The starting design is a 94-residue minibinder that lays its second and third helices against the target, a DUF4248 domain-containing protein from Bacteroidales. Every structure and binding outcome here is a computational prediction, and none comes from an assay.

Target sequence: MIEFKIRAYGRMELAQLYSPELTGIAAYRKMNKWIVRCPGLQERLSDLGYQPQHRSYTPLEVRAIVDALGEP

Starting design: SMVLLSLVAELRRILEKKLRELERAGEGESKLGREVRDFLAVLDDVDNDVPPDAPDPVSISAFYDIIGVIENVKGIPELAEMERKFRAGAEALQ

In silico complex, binder last:
Amino acid sequence: MIEFKIRAYGRMELAQLYSPELTGIAAYRKMNKWIVRCPGLQERLSDLGYQPQHRSYTPLEVRAIVDALGEP
Amino acid sequence: SMVLLSLVAELRRILEKKLRELERAGEGESKLGREVRDFLAVLDDVDNDVPPDAPDPVSISAFYDIIGVIENVKGIPELAEMERKFRAGAEALQ
């Protein structure tokens, strides 16, 4: 089992770590819903510099996601 | 955004046509066939979750979520023009 590490990840890459049984699009869809529905997470990502056109998360953004959702 | 939802409707028609073509060719369960079905589910979410009068940041996020999926799907040439339209729509709100 490979240990999860806090680093930069592609948005679909991280989504598939959380849902490895899904296709990339389906995992991406599911993760986008989680981020929207988790209280305060979108605001925290925005404060860290996240913008919707980004295709990846920085390590700080990944830490924020992991803090909210748990490790994959 | 009425523009977002209009473009979603146009993109849905393209994807539905493509899915029918793949099914007729016996490729409905191919990688591309599964991707098209998953993409249609993404569009269903936008229709259900993003009203025409949604705040601009919500609409902008939906535009870019769709663009991200377009960039992931290979083998549908019609998506290139759709990507340009979605980018123009997002930029108009920013």
């Amino acid at each position: 089992m490979i240990e999860f590490k806090i680093r930069a990840y592609g948005r679909m890459e991280l989504a598939q770590l959380y849902s490895p049984e899904l296709t990339g699009i389906a995992a991406y869809r599911k993760m986008n819903k989680w981020i929207v529905r988790c209280p305060g997470l979108q605001e925290r990502l925005s404060d860290l510099g996240y913008q919707p056109q980004h295709r990846s998360y920085t390590p700080l953004e990944v830490r924020a996601i992991v803090d909210a959702l748990g490790e994959p | 955004s009425m523009v977002l939802l209009s473009l979603v409707a146009e993109l849905r028609r393209i994807l539905e046509k493509k899915l029918r073509e793949l099914e007729r060719a016996g490729e409905g369960e191919s990688k591309l066939g599964r991707e098209v079905r998953d993409f249609l589910a993404v569009l269903d979410d936008v229709d259900n979750d993003v009203p025409p009068d949604a705040p601009d940041p919500v609409s902008i996020s939906a535009f870019y979520d769709i663009i991200g999926v377009i960039e992931n799907v290979k083998g549908i040439p019609e998506l290139a023009e759709m990507e340009r339209k979605f980018r123009a729509g997002a930029e108009a709100l920013q």

On binder helix 2, E35 and D38 rest against target I25, and D38 also hydrogen-bonds to target T23. Binder A41, V42 and D45 gather around target R29, with D45 forming salt bridges to target R29 and K33. On helix 3, binder Y64 lies against target P52 and Q53, D65 pairs with target R11, V69 meets target I25 and Y28, and N72 touches target M12.

Each variant is made from and compared with the best design so far, called the reference. All mutations are in the binder.

## Variant 1: A41G/N72V

Is the binder with A41G/N72V predicted to be weaker or stronger? Neither, so the starting design remains the reference.

Binder G41 replaces alanine's packing against target R29 with a backbone hydrogen bond to the same residue, while V72 touches target M12 as the asparagine does. The mutations may each be neutral, or they may offset one another.

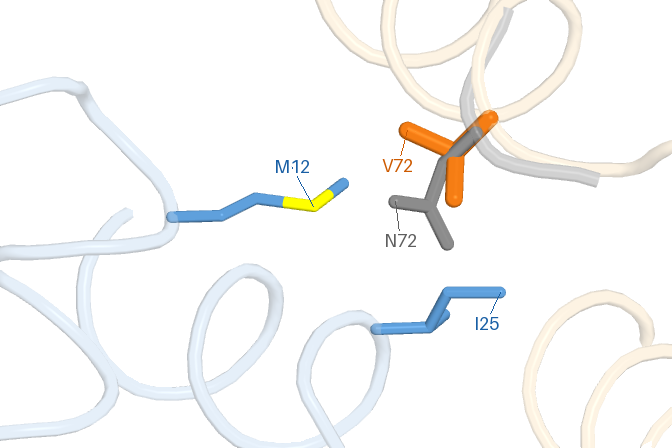
N72V beside target M12 and I25, with the old side chain in gray, the new one in orange and target residues in blue. Dashes in these pictures mark polar contacts in a single prediction; the discussion ignores those that don't recur across predictions.

## Variant 2: E35R

Will the target be bound less tightly after E35R? Yes, far less tightly, the prediction says.

Binder E35 leans on target I25, but with arginine there the complex cannot be modelled with confidence. The target site is rich in arginine, so turning a negative charge positive plausibly spoils the electrostatic match.

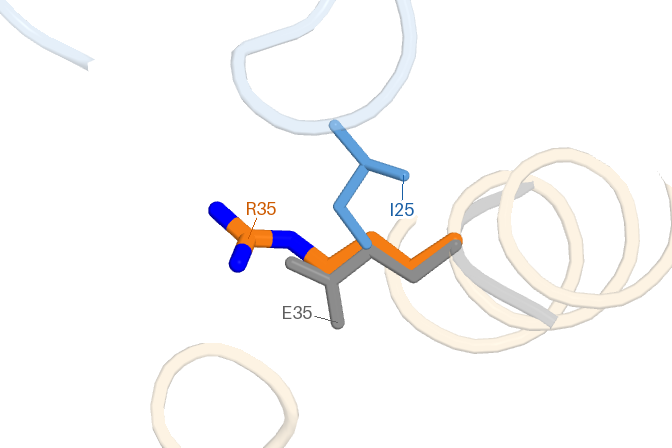
E35R near target I25, with the variant laid onto the earlier design's pose.

## Variant 3: V42L

What does V42L do to predicted affinity for the target? It leaves it about unchanged, and the mutation is not kept.

Binder L42 sits against target R29 just as valine does, while binder D45 loses its packing on that arginine. The position seems to accept a slightly larger hydrophobic side chain without profiting from it.

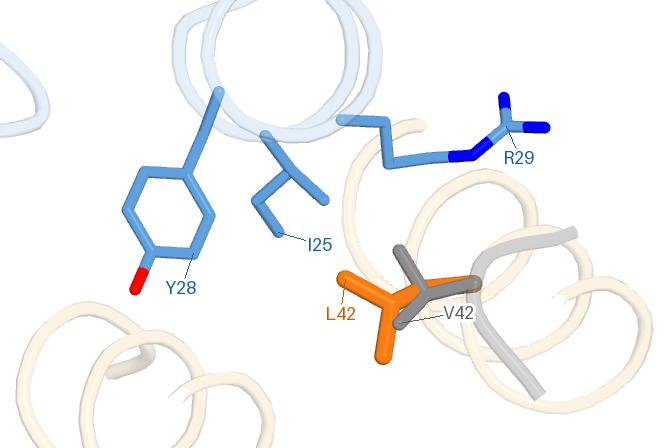
V42L with target I25, Y28 and R29.

## Variant 4: I60W

Weaker or stronger: the binder with I60W? Much weaker, by prediction.

Binder I60, on helix 3, only grazes target P52, and the tryptophan variant has no reliable placement on the target. The bulky ring may crowd the target loop or disturb the binder's own packing, but so light a contact does not settle the cause.

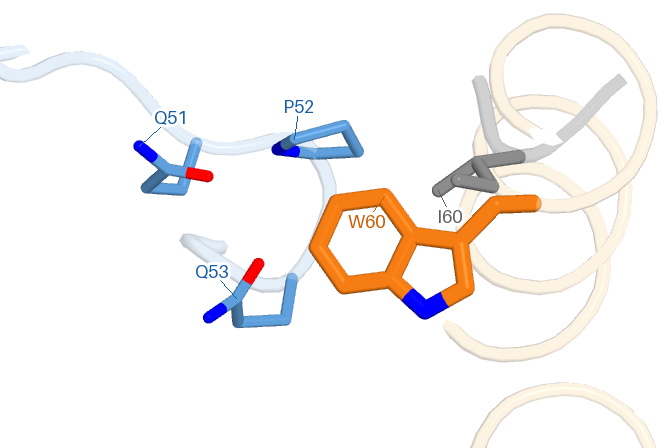
I60W with target Q51, P52 and Q53.

## Variant 5: D38E

Is the target expected to be held less tightly after D38E? Yes, far less tightly.

Binder D38 hydrogen-bonds to target T23 and lies against I25. Glutamate keeps the charge and adds just one methylene group, yet no trustworthy bound arrangement emerges. Reach probably matters here, with the shorter side chain putting its carboxylate where the threonine can meet it.

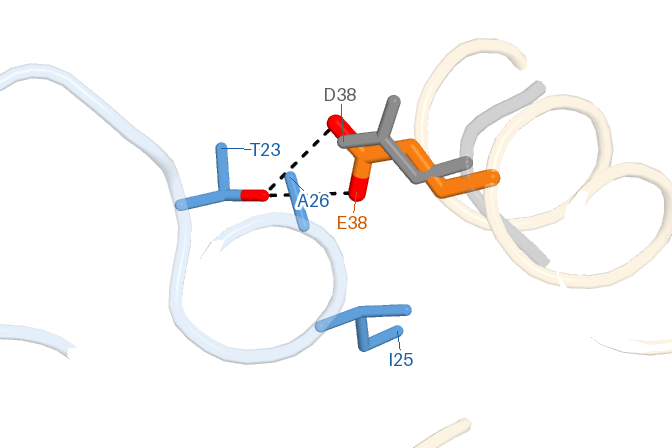
D38E with target T23, I25 and A26.

## Variant 6: E35N/D45Q

How does E35N/D45Q affect computed affinity? It lowers it sharply.

In the reference, binder E35 touches target I25 and D45 forms salt bridges with target R29 and K33. With both acids turned into neutral amides, the binder's position becomes uncertain. Losing negative charge opposite a positive surface is a likely cause, though the two mutations cannot be judged separately.

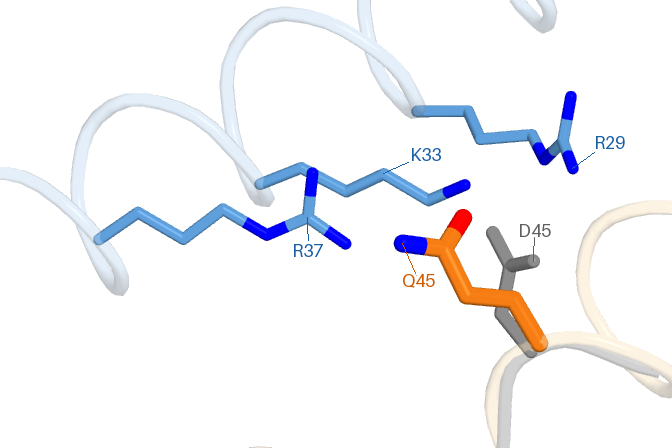
D45Q with target R29, K33 and R37, the variant overlaid on the earlier design's pose.

## Variant 7: F39Y/A41E

Does F39Y/A41E make a weaker or a stronger binder? A far weaker one, as modelled.

Binder F39 only brushes target I25, and A41 rests on target R29. The variant adds a hydroxyl at one site and a longer, charged side chain at the other. It yields no dependable model of the complex, and this pair alone cannot show which change is responsible.

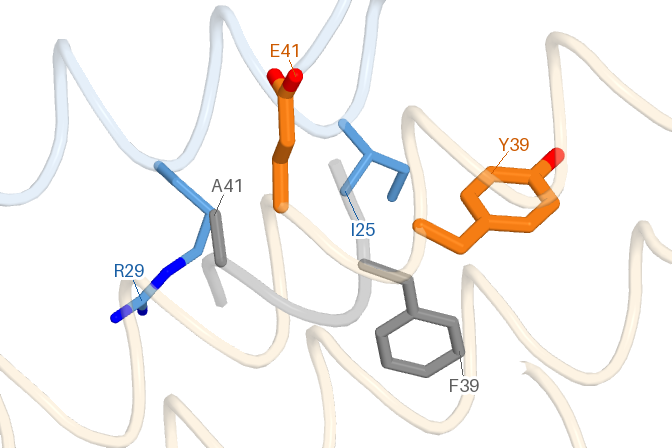
F39Y and A41E with target I25 and R29.

## Variant 8: D45F

Will the hold on the target loosen after D45F? Yes, it is predicted to loosen greatly.

Phenylalanine cannot replace the salt bridges from binder D45 to target R29 and K33, and the variant finds no convincing fit. Together with E35N/D45Q, this suggests that the position needs its negative charge.

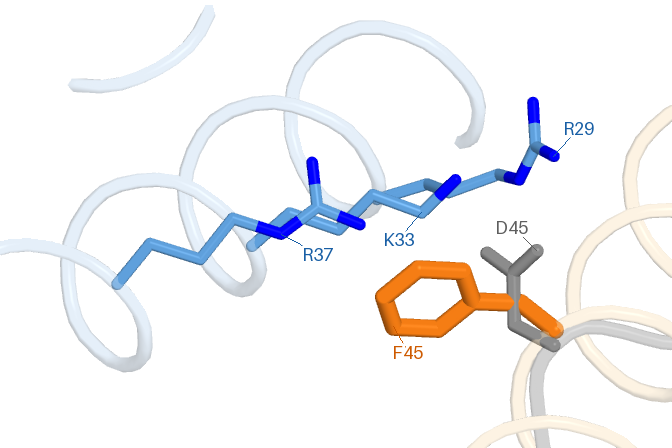
D45F with target R29, K33 and R37, the variant placed on the earlier design's pose.

## Variant 9: L40I/A41E

What does L40I/A41E do to modelled affinity? It leaves it much the same, so the reference stands.

Neither leucine nor isoleucine at binder position 40 makes steady contact with the target. Binder E41 keeps the packing against target R29 and adds a salt bridge to it, perhaps worth little because binder D45 already pairs with that arginine. Since A41E is tolerated here, F39Y becomes the likelier source of trouble in F39Y/A41E.

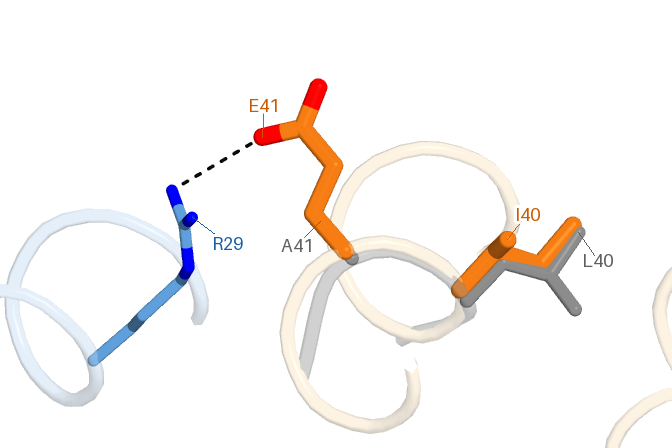
L40I and A41E with target R29.

## Variant 10: E35V/Y64E

Is predicted binding weaker or stronger with E35V/Y64E? Weaker, by a wide margin.

The reference sets binder E35 against target I25 and Y64 against target P52 and Q53, whereas this variant cannot be placed with any certainty. Aromatic rings stack well on proline, and glutamate is probably a poor substitute, but the change at position 35 may contribute too.

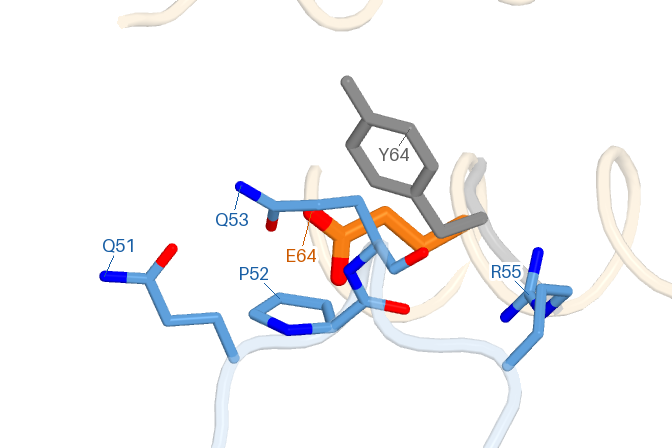
Y64E with target Q51, P52, Q53 and R55, the variant superimposed on the earlier design's pose.

## Variant 11: E35W/D38Y

Will the target be bound less tightly after E35W/D38Y? Yes, much less tightly in the prediction.

Both binder acids lie against target I25, and D38 also hydrogen-bonds to target T23. With two large aromatic side chains in their place, no clear binding mode appears. Added bulk, lost charge and loss of that hydrogen bond could all play a part.

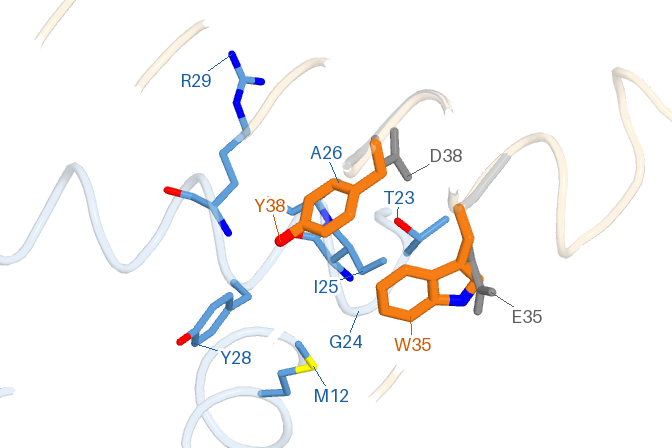
E35W and D38Y with target residues including T23, I25 and Y28, the variant laid onto the earlier design's pose.

## Variant 12: N72H

What happens to predicted affinity with N72H? It rises greatly, and this variant becomes the reference.

Binder N72 touches only target M12, whereas H72 reaches both M12 and I25. A backbone hydrogen bond also appears between binder D65 and target Y28. The flat histidine ring seems to span the two hydrophobic side chains, which neither asparagine nor the earlier valine does, and may seat helix 3 more snugly.

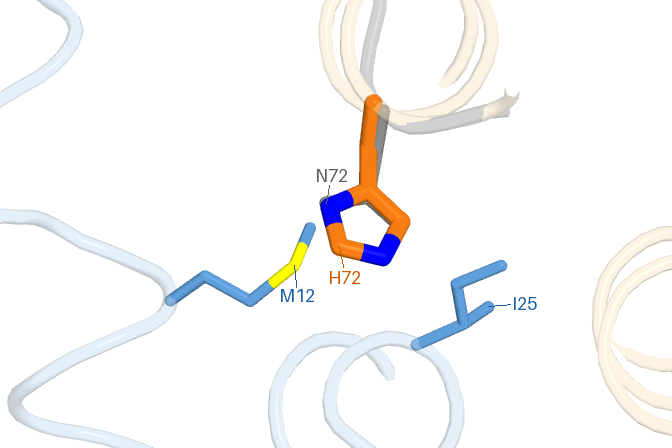
N72H with target M12 and I25.

## Variant 13: R34W

Weaker or stronger: the binder with R34W? Far weaker than the new reference, as computed.

Binder R34, on helix 2, makes only glancing contact with target T23, and W34 has no lasting contact at all. Farther away, target Y28 loses its backbone hydrogen bond with binder D65 and its packing with binder V69. A change at the rim apparently shifts how helix 3 sits, though the contacts do not show how.

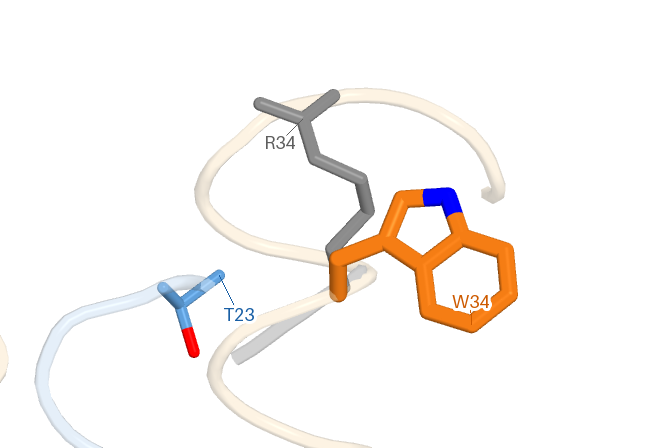
R34W with target T23.

## Variant 14: S61T/V69I

Is the target predicted to be bound less tightly after S61T/V69I? No, more tightly, and both mutations join N72H in the reference.

Binder T61 skims target P52 as serine does, and I69 keeps valine's partners, target I25 and Y28. Binder D45 loses its packing against target R29. Isoleucine's extra carbon may fill the hydrophobic patch better, but no new contact explains the gain, and neither mutation is tested alone.

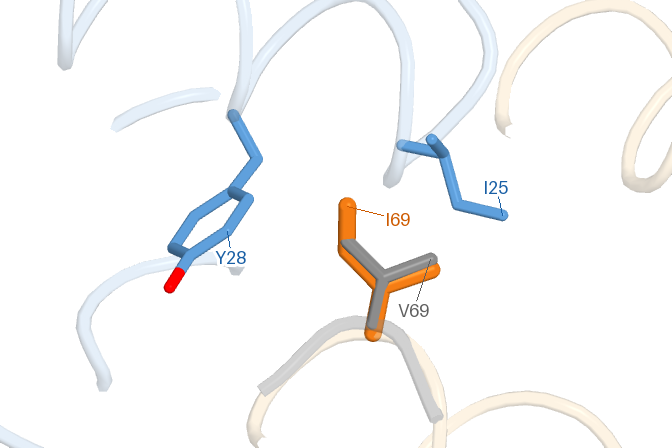
V69I with target I25 and Y28.

## Variant 15: Y64L/Q94N

What does Y64L/Q94N do to expected affinity? It lowers it steeply.

Binder Y64 lies on target P52 and Q53, while Q94, at the binder's tail, scarcely reaches target Q53. The variant has no well-defined place on the target. Both variants that remove the tyrosine fare badly, which points to a need for its ring, although each carries a second mutation.

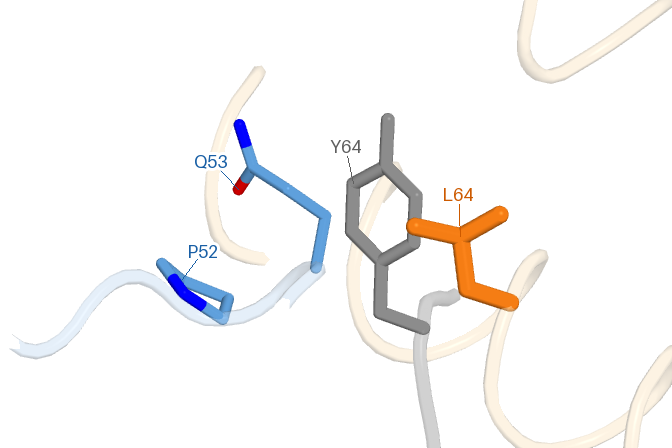
Y64L with target P52 and Q53.

## Variant 16: D65N/G68E

Is the binder with D65N/G68E weaker or stronger? Stronger, by prediction, and both mutations are carried forward.

Binder G68 hardly meets target Y28. In its place, E68 forms salt bridges with target R11 and R55, hydrogen-bonds to Y28, and lies against Y28 and R55. Binder N65 trades aspartate's salt bridge with target R11 for hydrogen bonds to R11 and Y28, and also rests against Y28. The negative charge thus moves to a spot where it can reach both arginines, a plausible reason for the gain.

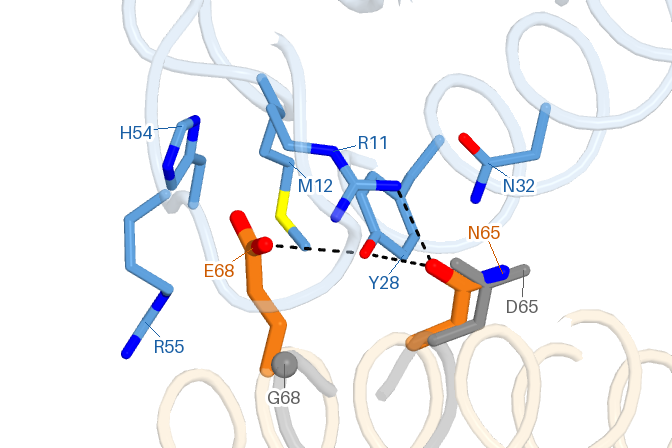
D65N and G68E with target R11, M12, Y28, N32, H54 and R55.

## Variant 17: N65D

Will the target be held less tightly after N65D? Yes, less tightly as modelled, so N65 stays.

The restored binder D65 regains its salt bridge with target R11 and hydrogen-bonds to Y28, and binder I69 picks up target M12. However, binder E68 loses its own salt bridge to R11 and hydrogen bond to Y28. The two acids, about a helical turn apart, appear to compete for the same partners, whereas a neutral amide can share them.

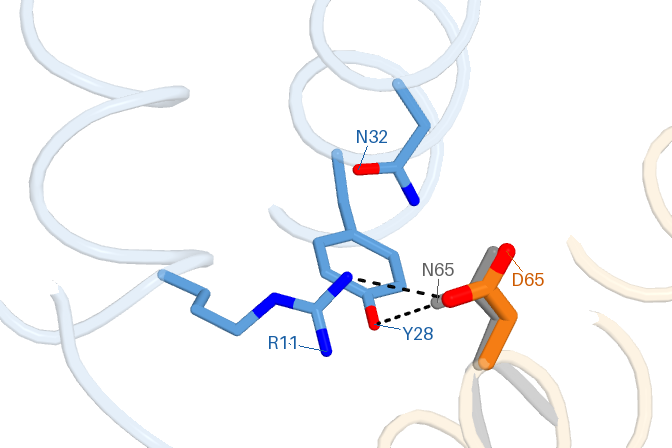
N65D with target R11, Y28 and N32.

## Variant 18: A41D

What does A41D do to predicted affinity? It leaves it essentially unchanged, and the reference keeps its alanine.

Binder D41 touches target R29 as A41 does, without forming a salt bridge. As with L40I/A41E, another acid beside this arginine seems to add little.

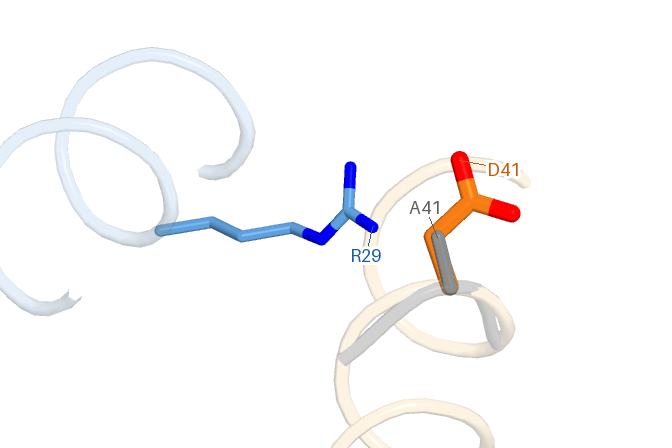
A41D with target R29.

## The best design and what the target wants

The best design overall is variant 16, which carries S61T/D65N/G68E/V69I/N72H. It is predicted to bind far better than the start, and its interface is modelled with confidence.

Final design: SMVLLSLVAELRRILEKKLRELERAGEGESKLGREVRDFLAVLDDVDNDVPPDAPDPVSITAFYNIIEIIEHVKGIPELAEMERKFRAGAEALQ

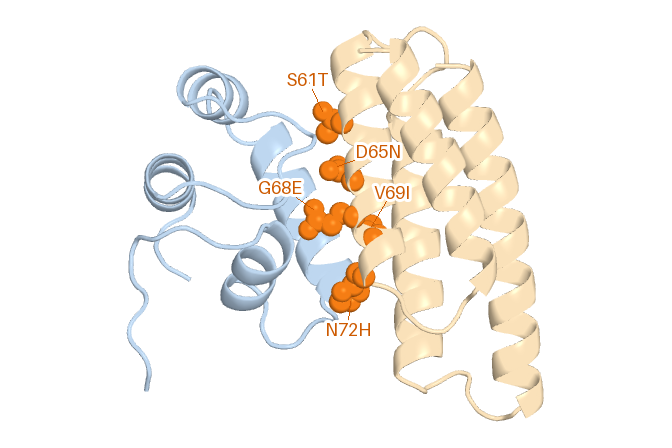
The whole final complex, with the target in pale blue, the binder in pale orange and side chains that differ from the start as orange spheres.

The predictions favor a binder that covers target M12, I25 and Y28 and places acids precisely opposite the surrounding positive charges. On binder helix 3, that means histidine at 72 across target M12 and I25, and a branched hydrophobic residue at 69 against target I25 and Y28, with I69 favored in combination with T61. It also means glutamate at 68 between target R11 and R55, supported by a neutral asparagine at 65. In the final model, binder E71 also pairs with target R55, while binder I60 and Y64 cover target P52.

On binder helix 2, the predictions favor keeping the original acids: E35 against target I25, the short D38 at target T23, and D45 between target R29 and K33. Positions 41 and 42 tolerate some change without evident benefit.

They argue against removing or reversing those charges, lengthening D38, or putting an acid at 65 beside E68, and against tryptophan at binder positions 34 and 60. Replacing Y64 or turning F39 into tyrosine also looks unfavorable, though that evidence comes only from paired mutations.